The site on this DEK-C domain-containing protein from Agaricomycetidae posed a mixed chemical problem. Its helices presented a cluster of lysines and arginines with acidic residues close by, while a neighbouring loop offered backbone groups, small polar side chains and some hydrocarbon. A binder had to accommodate all of these on one surface. All structures and binding effects described here came from computation, with no experimental measurements behind them.

Target sequence: MPMPVGGGGFDVGGGGPSDAELEGAVQDVLRNADLNTVTKREVRRTLEERFGMDLMSRKATINAVIDMVLLSQ

Starting antibody Fv: VH: EVKLEESGGGLVQPGGSMKLSCAASGFTLSKYRMNWVRQSPEKGLEWVAEITIPSLNNAIYYAESVKERFTILRDDSKSSVYLQMNSLRAEDTGIYYCSRGPGGLSGKNPPPFGVWGAGTTVTVSS VL: DIQMTQSPTSLSASVGETVTITCRTSENIDNSLTWYQQKQGKSPQVLVYNANNLADGVPSRFSGSGSGTQYSLKINSLQPEDFGTYYCQHDDQLPTTFGGGTKLEIK

Backbone model:
Amino acid sequence: MPMPVGGGGFDVGGGGPSDAELEGAVQDVLRNADLNTVTKREVRRTLEERFGMDLMSRKATINAVIDMVLLSQ
Amino acid sequence: EVKLEESGGGLVQPGGSMKLSCAASGFTLSKYRMNWVRQSPEKGLEWVAEITIPSLNNAIYYAESVKERFTILRDDSKSSVYLQMNSLRAEDTGIYYCSRGPGGLSGKNPPPFGVWGAGTTVTVSS
Amino acid sequence: DIQMTQSPTSLSASVGETVTITCRTSENIDNSLTWYQQKQGKSPQVLVYNANNLADGVPSRFSGSGSGTQYSLKINSLQPEDFGTYYCQHDDQLPTTFGGGTKLEIK
């Protein structure tokens, strides 16, 4: 997920990704995944690899975003 | 008919080793995560290990209680899953089941953990 | 790890009664809850998955409900063959965990 740099006033080095960053990352992961085989657990693991951090405190948010993205399909 | 059949259990001394087998039929094994679950009177049903699918690089996960002692393996060409158990302890005693894990987010998928074998009994006793 | 608390631990009921078994979870499990029936000497058999989906071949007198951290299995018009032990399980994260079971005895 691209992160803003410079002049924009965004802080991306704080305590992890914003809700908007998670939503974009979920969309990207699901677009590139085989939905016939991937589970929510594996989407969350892919996000953890992408952001380099544990995201278990964000599990409910991530699961809800996955559902929202799948519904919009 | 979708079917799982475990074998290889028996009596073993503490510190010993044992390899369990799970033969699958009636479905494409490579589409599904496969799991070992054990059951004992003391701890009830307890998840042991999961191996994912080839498209996810066969990633493997273990319960903390068996980590570094047990190895889960799959051989999709033989429609089989295995559990190598080393450094066995009395608390590993139980009935060991293999079970078919979840499918994906889309498509019609069967129930996660919806297919279980009849189990194979492992007894770790002096 | 997610704790799965079943109640009651045991239950006696008459044929024709309606019973409800509950499963409370220590955190939201995103409806990733499965109910099983286990007969003595047999492996668990799925009844309900994803909280409220009845598995193929399971009688419609069984139903599941709930969300978040509270889930229920309801058995309407209890039959003699419904005697056994019932378990809940979540699969929202690893380790997947099981409830302690509810033993159902027919009076």

Numbering is sequential along each chain, not by an antibody scheme. Binder residues are marked VH or VL, and all others belong to the target. In the starting model, VH CDR-H3 lay along the target loop from L35 to T39, while acidic residues in both chains faced K40, R41, R44 and K59. Each variant was built on and compared with the current lead, initially the starting design.

The variant VH L105→F / VL D91→Q was predicted to bind worse. VH L105 had rested against V38, T39, K40 and L70, and the phenylalanine extended this to L30, L35, V43 and I66 while keeping the backbone hydrogen bonds. The neutral VL Q91, however, gave up a salt bridge and a backbone hydrogen bond to R41. The added hydrophobic contact may not have repaid that cost, though the substitutions were not separated.

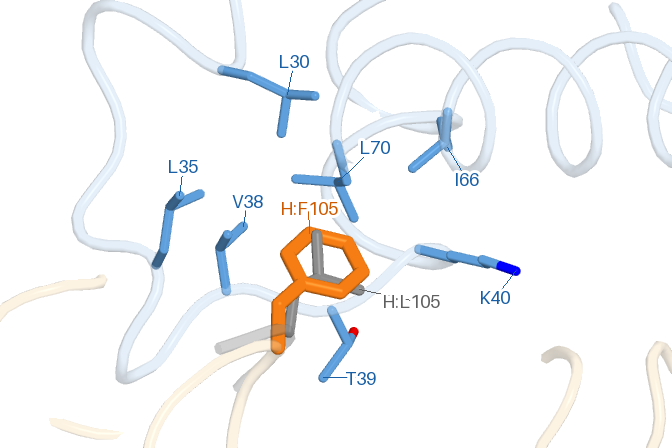
VH L105→F among target L30, L35, V38, T39, K40, I66 and L70, with the old side chain gray, the new one orange and target residues blue. In every panel, a dashed line is a polar contact in that particular model; only those that persist from model to model count as bonds in the text.

VH G104→A / VL D92→N gave a large predicted loss. VH G104 had made a backbone hydrogen bond with N36, and VL D92 had formed salt bridges with R44 and K59 and a hydrogen bond with N63. The variant could not be placed reliably, so its contacts were unknown. Asparagine keeps roughly the shape of aspartate without the charge, which was one plausible cause.

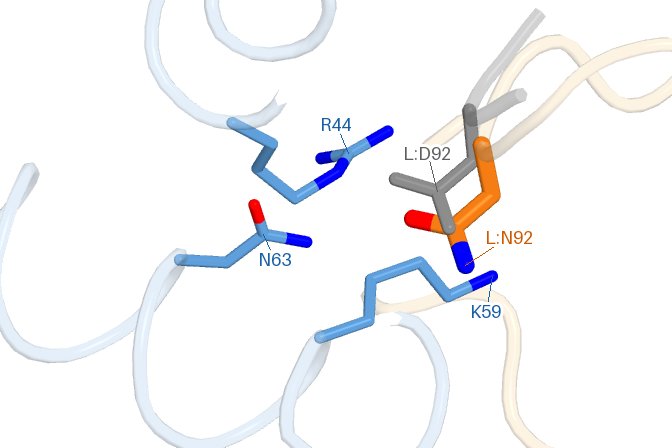
VL D92→N beside target R44, K59 and N63, with the variant laid onto the earlier design's pose.

With VH R33→S / VL D92→Y, predicted binding was far worse. VH R33 in CDR-H1 had paired with E42, lain against T39 and hydrogen-bonded to the T37 backbone. No dependable complex emerged, but neither serine nor tyrosine is charged, so the original salt bridges could not have survived at either position.

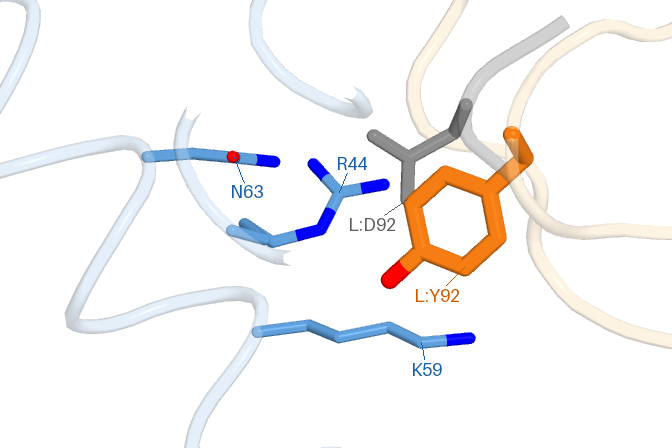
VL D92→Y with target R44, K59 and N63.

A large predicted loss followed VH N109→T / VL D30→P. The threonine sat more closely against N36 than the asparagine had. In CDR-L1, proline removed the salt bridge from VL D30 to K40 and most of the contact with N63. It also removed a negative charge near D67, but any relief from that repulsion was apparently outweighed.

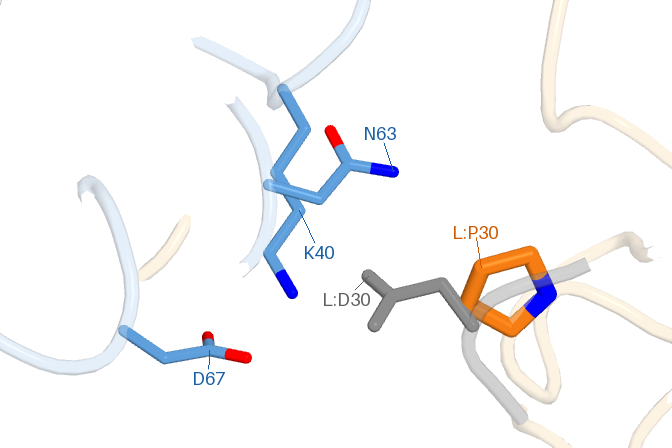
VL D30→P near target K40, N63 and D67.

VH S106→Y / VL D92→Q was predicted to bind much worse. The tyrosine still lay against L35 but lost all of the serine's hydrogen bonds to L35 and N36, including the one between backbones. VL Q92 kept its backbone bond to R44 and its contact with K59, but neither salt bridge. Both chains had thus surrendered polar interactions, and either could have driven the result.

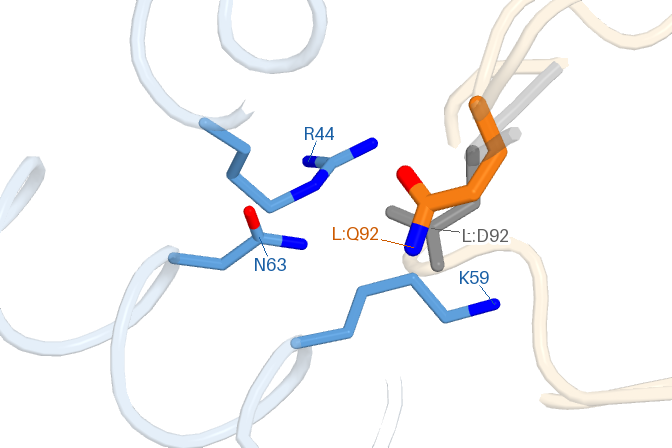
VL D92→Q facing target R44, K59 and N63.

Two substitutions in CDR-H3, VH P102→Y / VH G104→Y, produced a large predicted loss. VH Y102 touched T39 as the proline had, while VH Y104 met D34 and no longer made the backbone bond with N36. The binder shifted, losing contacts from VH R33 to T39 and VH I53 to T37, along with the hydrogen bond from VH Y61 to R45. Two aromatic rings were probably too bulky for the original fit.

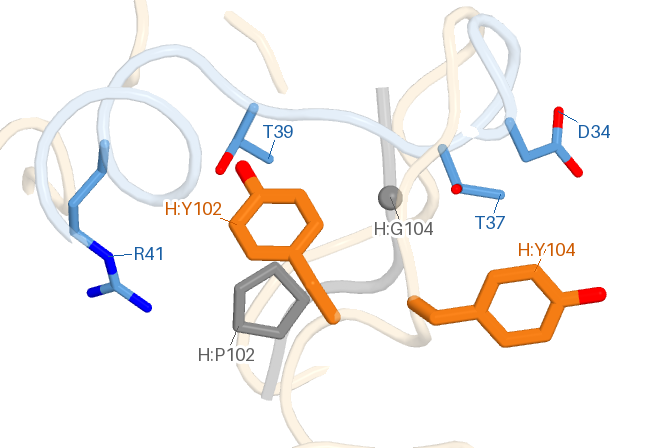
VH P102→Y / VH G104→Y with target D34, T37, T39 and R41, the old binder laid onto the new pose.

For VL D92→E / VL L94→P, the prediction was far worse binding. The modelled placement was too uncertain to read contacts from. Glutamate preserved the charge that had faced R44 and K59 but lengthened its reach, while proline replaced a leucine lying against R41 and could have constrained CDR-L3. Keeping the negative charge was not sufficient in this combination.

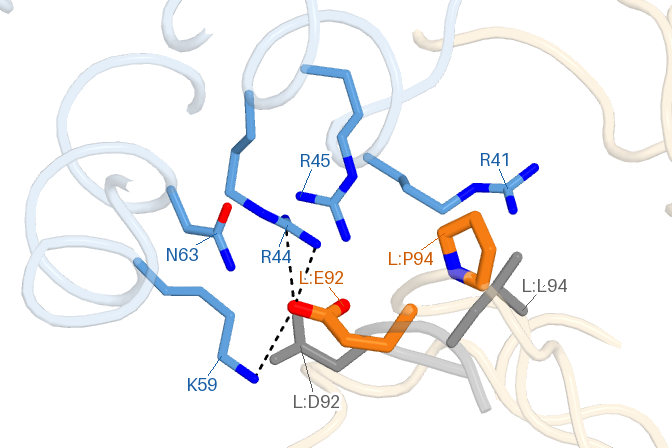
VL D92→E / VL L94→P with target R41, R44, R45, K59 and N63.

VH R33→M / VL L94→Y came out as a large predicted loss. Methionine is long like arginine but cannot form the salt bridge to E42 or donate a side-chain hydrogen bond to T37. Tyrosine put a bigger group where the leucine had met R41. With no trustworthy pose, lost charge and crowding both remained conjectures.

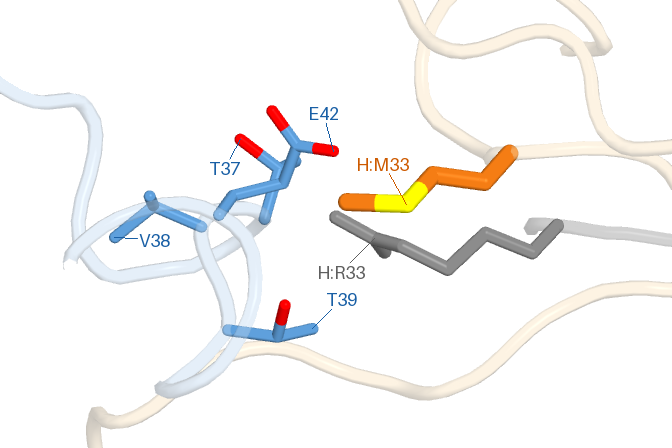
VH R33→M beside target T37, V38, T39 and E42.

Predicted binding fell sharply with VH G103→D / VL D91→Q. VH G103 had only skimmed the target loop, and the aspartate found no firm partner there. VL Q91 again let go of R41, and contacts from VH R33 and VH P102 to T39 disappeared, as they had in the earlier variant containing it. That recurrence suggested that VL D91 helped to seat the neighbouring VH residues.

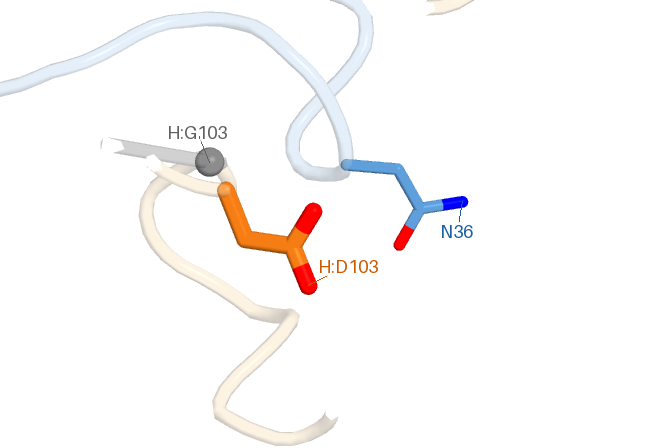
VH G103→D next to target N36.

The pair VH T52→R / VL D30→H was predicted to bind far worse. VH T52 had been at the margin of E42, so an arginine might have offered a new salt bridge, but the variant yielded no credible pose. Histidine, mostly uncharged at neutral pH, would have been a poor replacement for the aspartate that paired with K40.

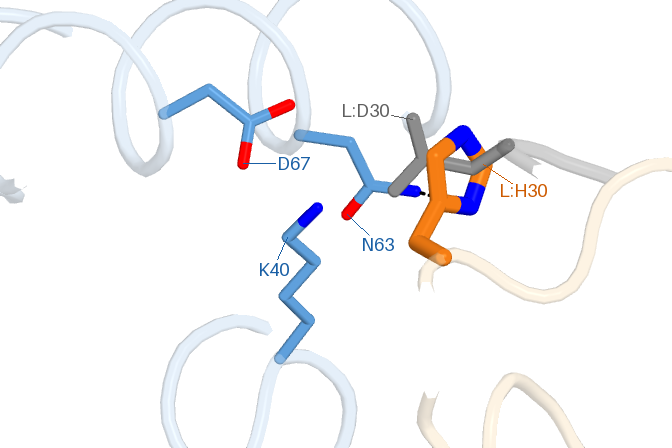
VL D30→H with target K40, N63 and D67.

VH R33→K / VH L56→I was predicted to bind better. Lysine kept the salt bridge to E42 and the hydrogen bond to the T37 backbone, and its chain lay against E42 instead of T39. In CDR-H2, isoleucine touched E42 just as leucine had. Unlike serine or methionine, lysine preserved the positive charge, although these modest contact changes did not clearly explain the gain. The variant became the current lead, and both substitutions were carried forward.

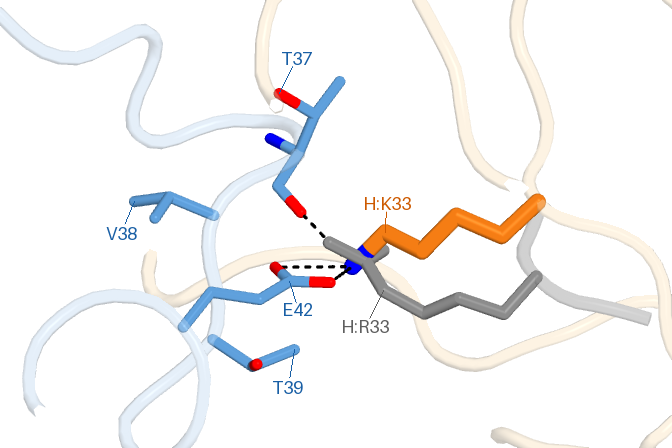
VH R33→K with target T37, V38, T39 and E42.

VH I56→T / VH S106→L brought a predicted gain. The smaller threonine retained E42 and added contacts with T37 and V38, suggesting a closer fit to the loop. VH L106 lost the serine's hydrogen bond to N36 but stayed against L35 and, unlike the earlier tyrosine, kept the backbone bond to it. Leucine plausibly suited this hydrophobic neighbour, but neither substitution could be credited alone. This variant became the current lead, with VH K33 retained.

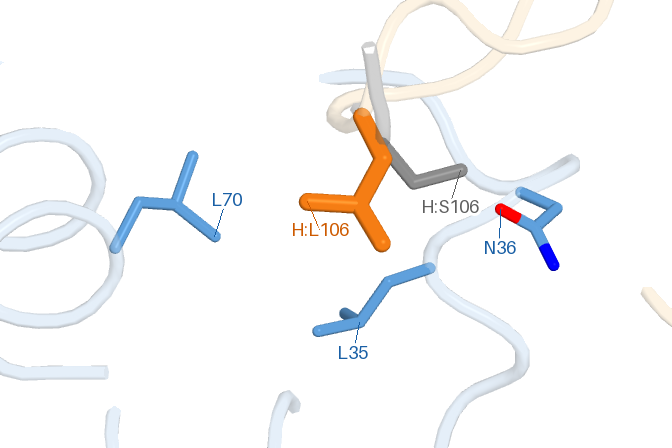
VH S106→L near target L35, N36 and L70.

Introducing VH I53→W / VH G104→M led to a large predicted loss. VH I53 had leaned on T37, and VH G104 had bonded to the N36 backbone. The binder adopted a different pose in which neither new residue held a consistent contact. As with alanine and tyrosine at VH 104, a side chain may have been hard to accommodate there, though the tryptophan could also have displaced the binder.

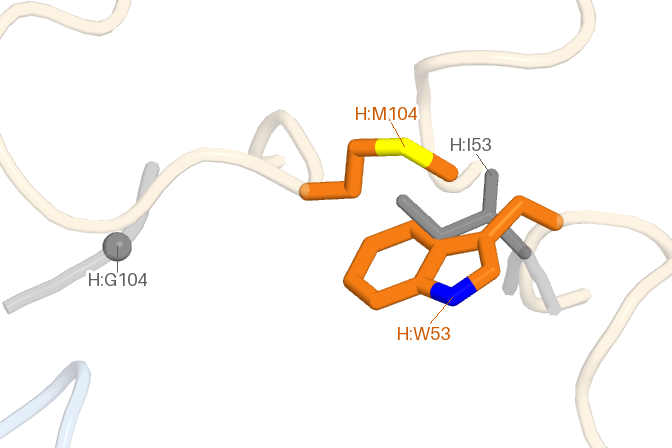
VH I53→W / VH G104→M, with the old binder laid onto the new pose and no target residue near enough to draw.

VH S55→T / VL L94→G was predicted to bind much worse. VH S55 had contacted D34 and hydrogen-bonded to T37, whereas the threonine only grazed N32. Glycine exchanged the leucine's side-chain contact with R41 for a backbone hydrogen bond. VL E27 and VL Q93 also lost their polar links to K59, although VL N28 gained one through its backbone. The new bonds seemingly did not compensate for disruption across both chains.

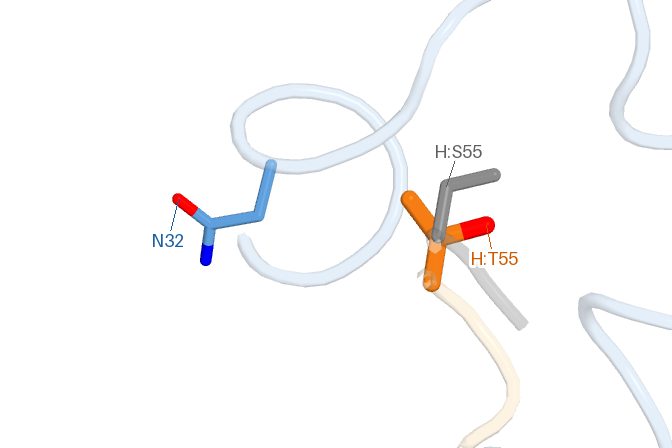
VH S55→T and target N32, with the old binder laid onto the new pose.

The outcome for VH G103→R / VH N109→T was a large predicted loss. The arginine made only glancing contact with N36 through T39, so, like aspartate before it, it added no firm interaction. In the current lead, VH N109 had hydrogen-bonded to the N36 backbone, and the threonine lost that bond. VH T56 also left T37, consistent with a looser hold on the loop.

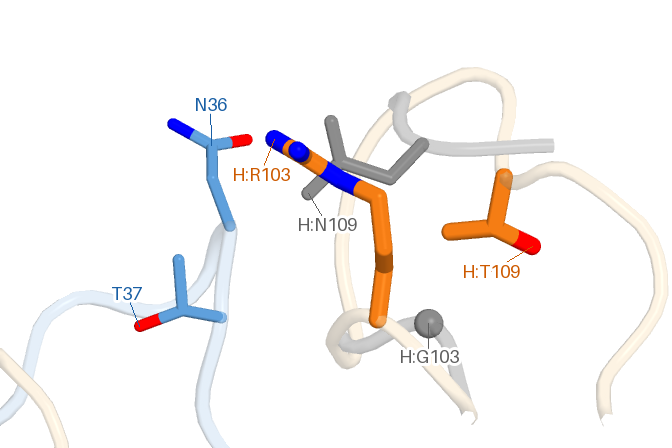
VH G103→R / VH N109→T beside target N36 and T37.

VL D92→W / VL Q93→D was predicted to bind far worse. Tryptophan lay against R44, K59 and N63, while the new aspartate took over the salt bridges to R44 and K59 and lost the glutamine's contact with M56. The hydrogen bond from VH N109 to N36 also vanished. Since both charge pairs survived, the contacts did not fully explain the loss, and the exact position of the acid may have mattered.

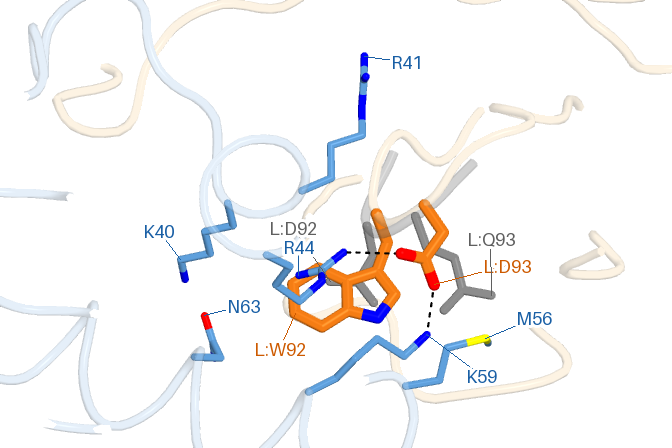
VL D92→W / VL Q93→D among target K40, R41, R44, M56, K59 and N63.

The best design overall carried VH R33→K / VH L56→T / VH S106→L, with VL unchanged. It was predicted to bind far better than the start, and its interface was modelled with confidence.

Final design: VH: EVKLEESGGGLVQPGGSMKLSCAASGFTLSKYKMNWVRQSPEKGLEWVAEITIPSTNNAIYYAESVKERFTILRDDSKSSVYLQMNSLRAEDTGIYYCSRGPGGLLGKNPPPFGVWGAGTTVTVSS VL: DIQMTQSPTSLSASVGETVTITCRTSENIDNSLTWYQQKQGKSPQVLVYNANNLADGVPSRFSGSGSGTQYSLKINSLQPEDFGTYYCQHDDQLPTTFGGGTKLEIK

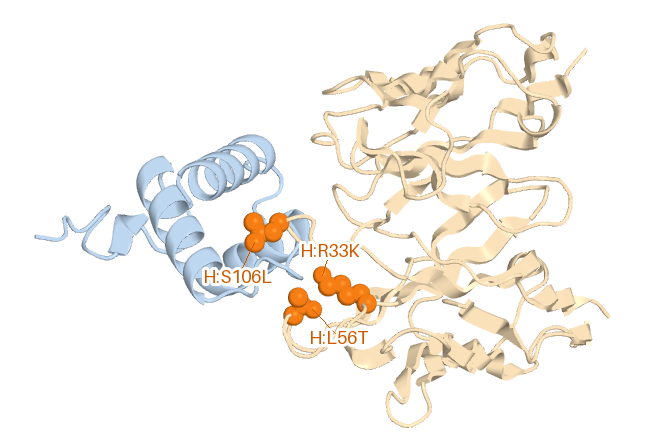
The whole final complex, with the target pale blue, the binder pale orange and side chains that differ from the start shown as orange spheres.

The predictions favored acidic side chains opposite the target's basic cluster: VL D30 for K40, VH E50 and VL D91 for R41, VL D92 for R44 and K59, and VL E27 for K59. They also favored a positive residue at VH 33, lysine in the best design, to pair with E42 and bond to the T37 backbone.

Along the target loop, the preferred arrangement combined backbone hydrogen bonds from VH 104–106 with glycines at VH 103 and 104, small hydroxyl side chains at VH 55 and 56, and VH N109 reaching N36. Aliphatic residues supplied much of the packing, with VH L105 against V38, I66 and L70, VH L106 against L35, VH I53 against T37 and VL L94 against R41.

The predictions argued against neutralizing, lengthening or relocating the VL acids, removing the charge at VH 33, replacing VL L94, or adding side chains to the two CDR-H3 glycines. Because every variant carried two substitutions, these preferences were inferences, firmest where several variants at one position agreed.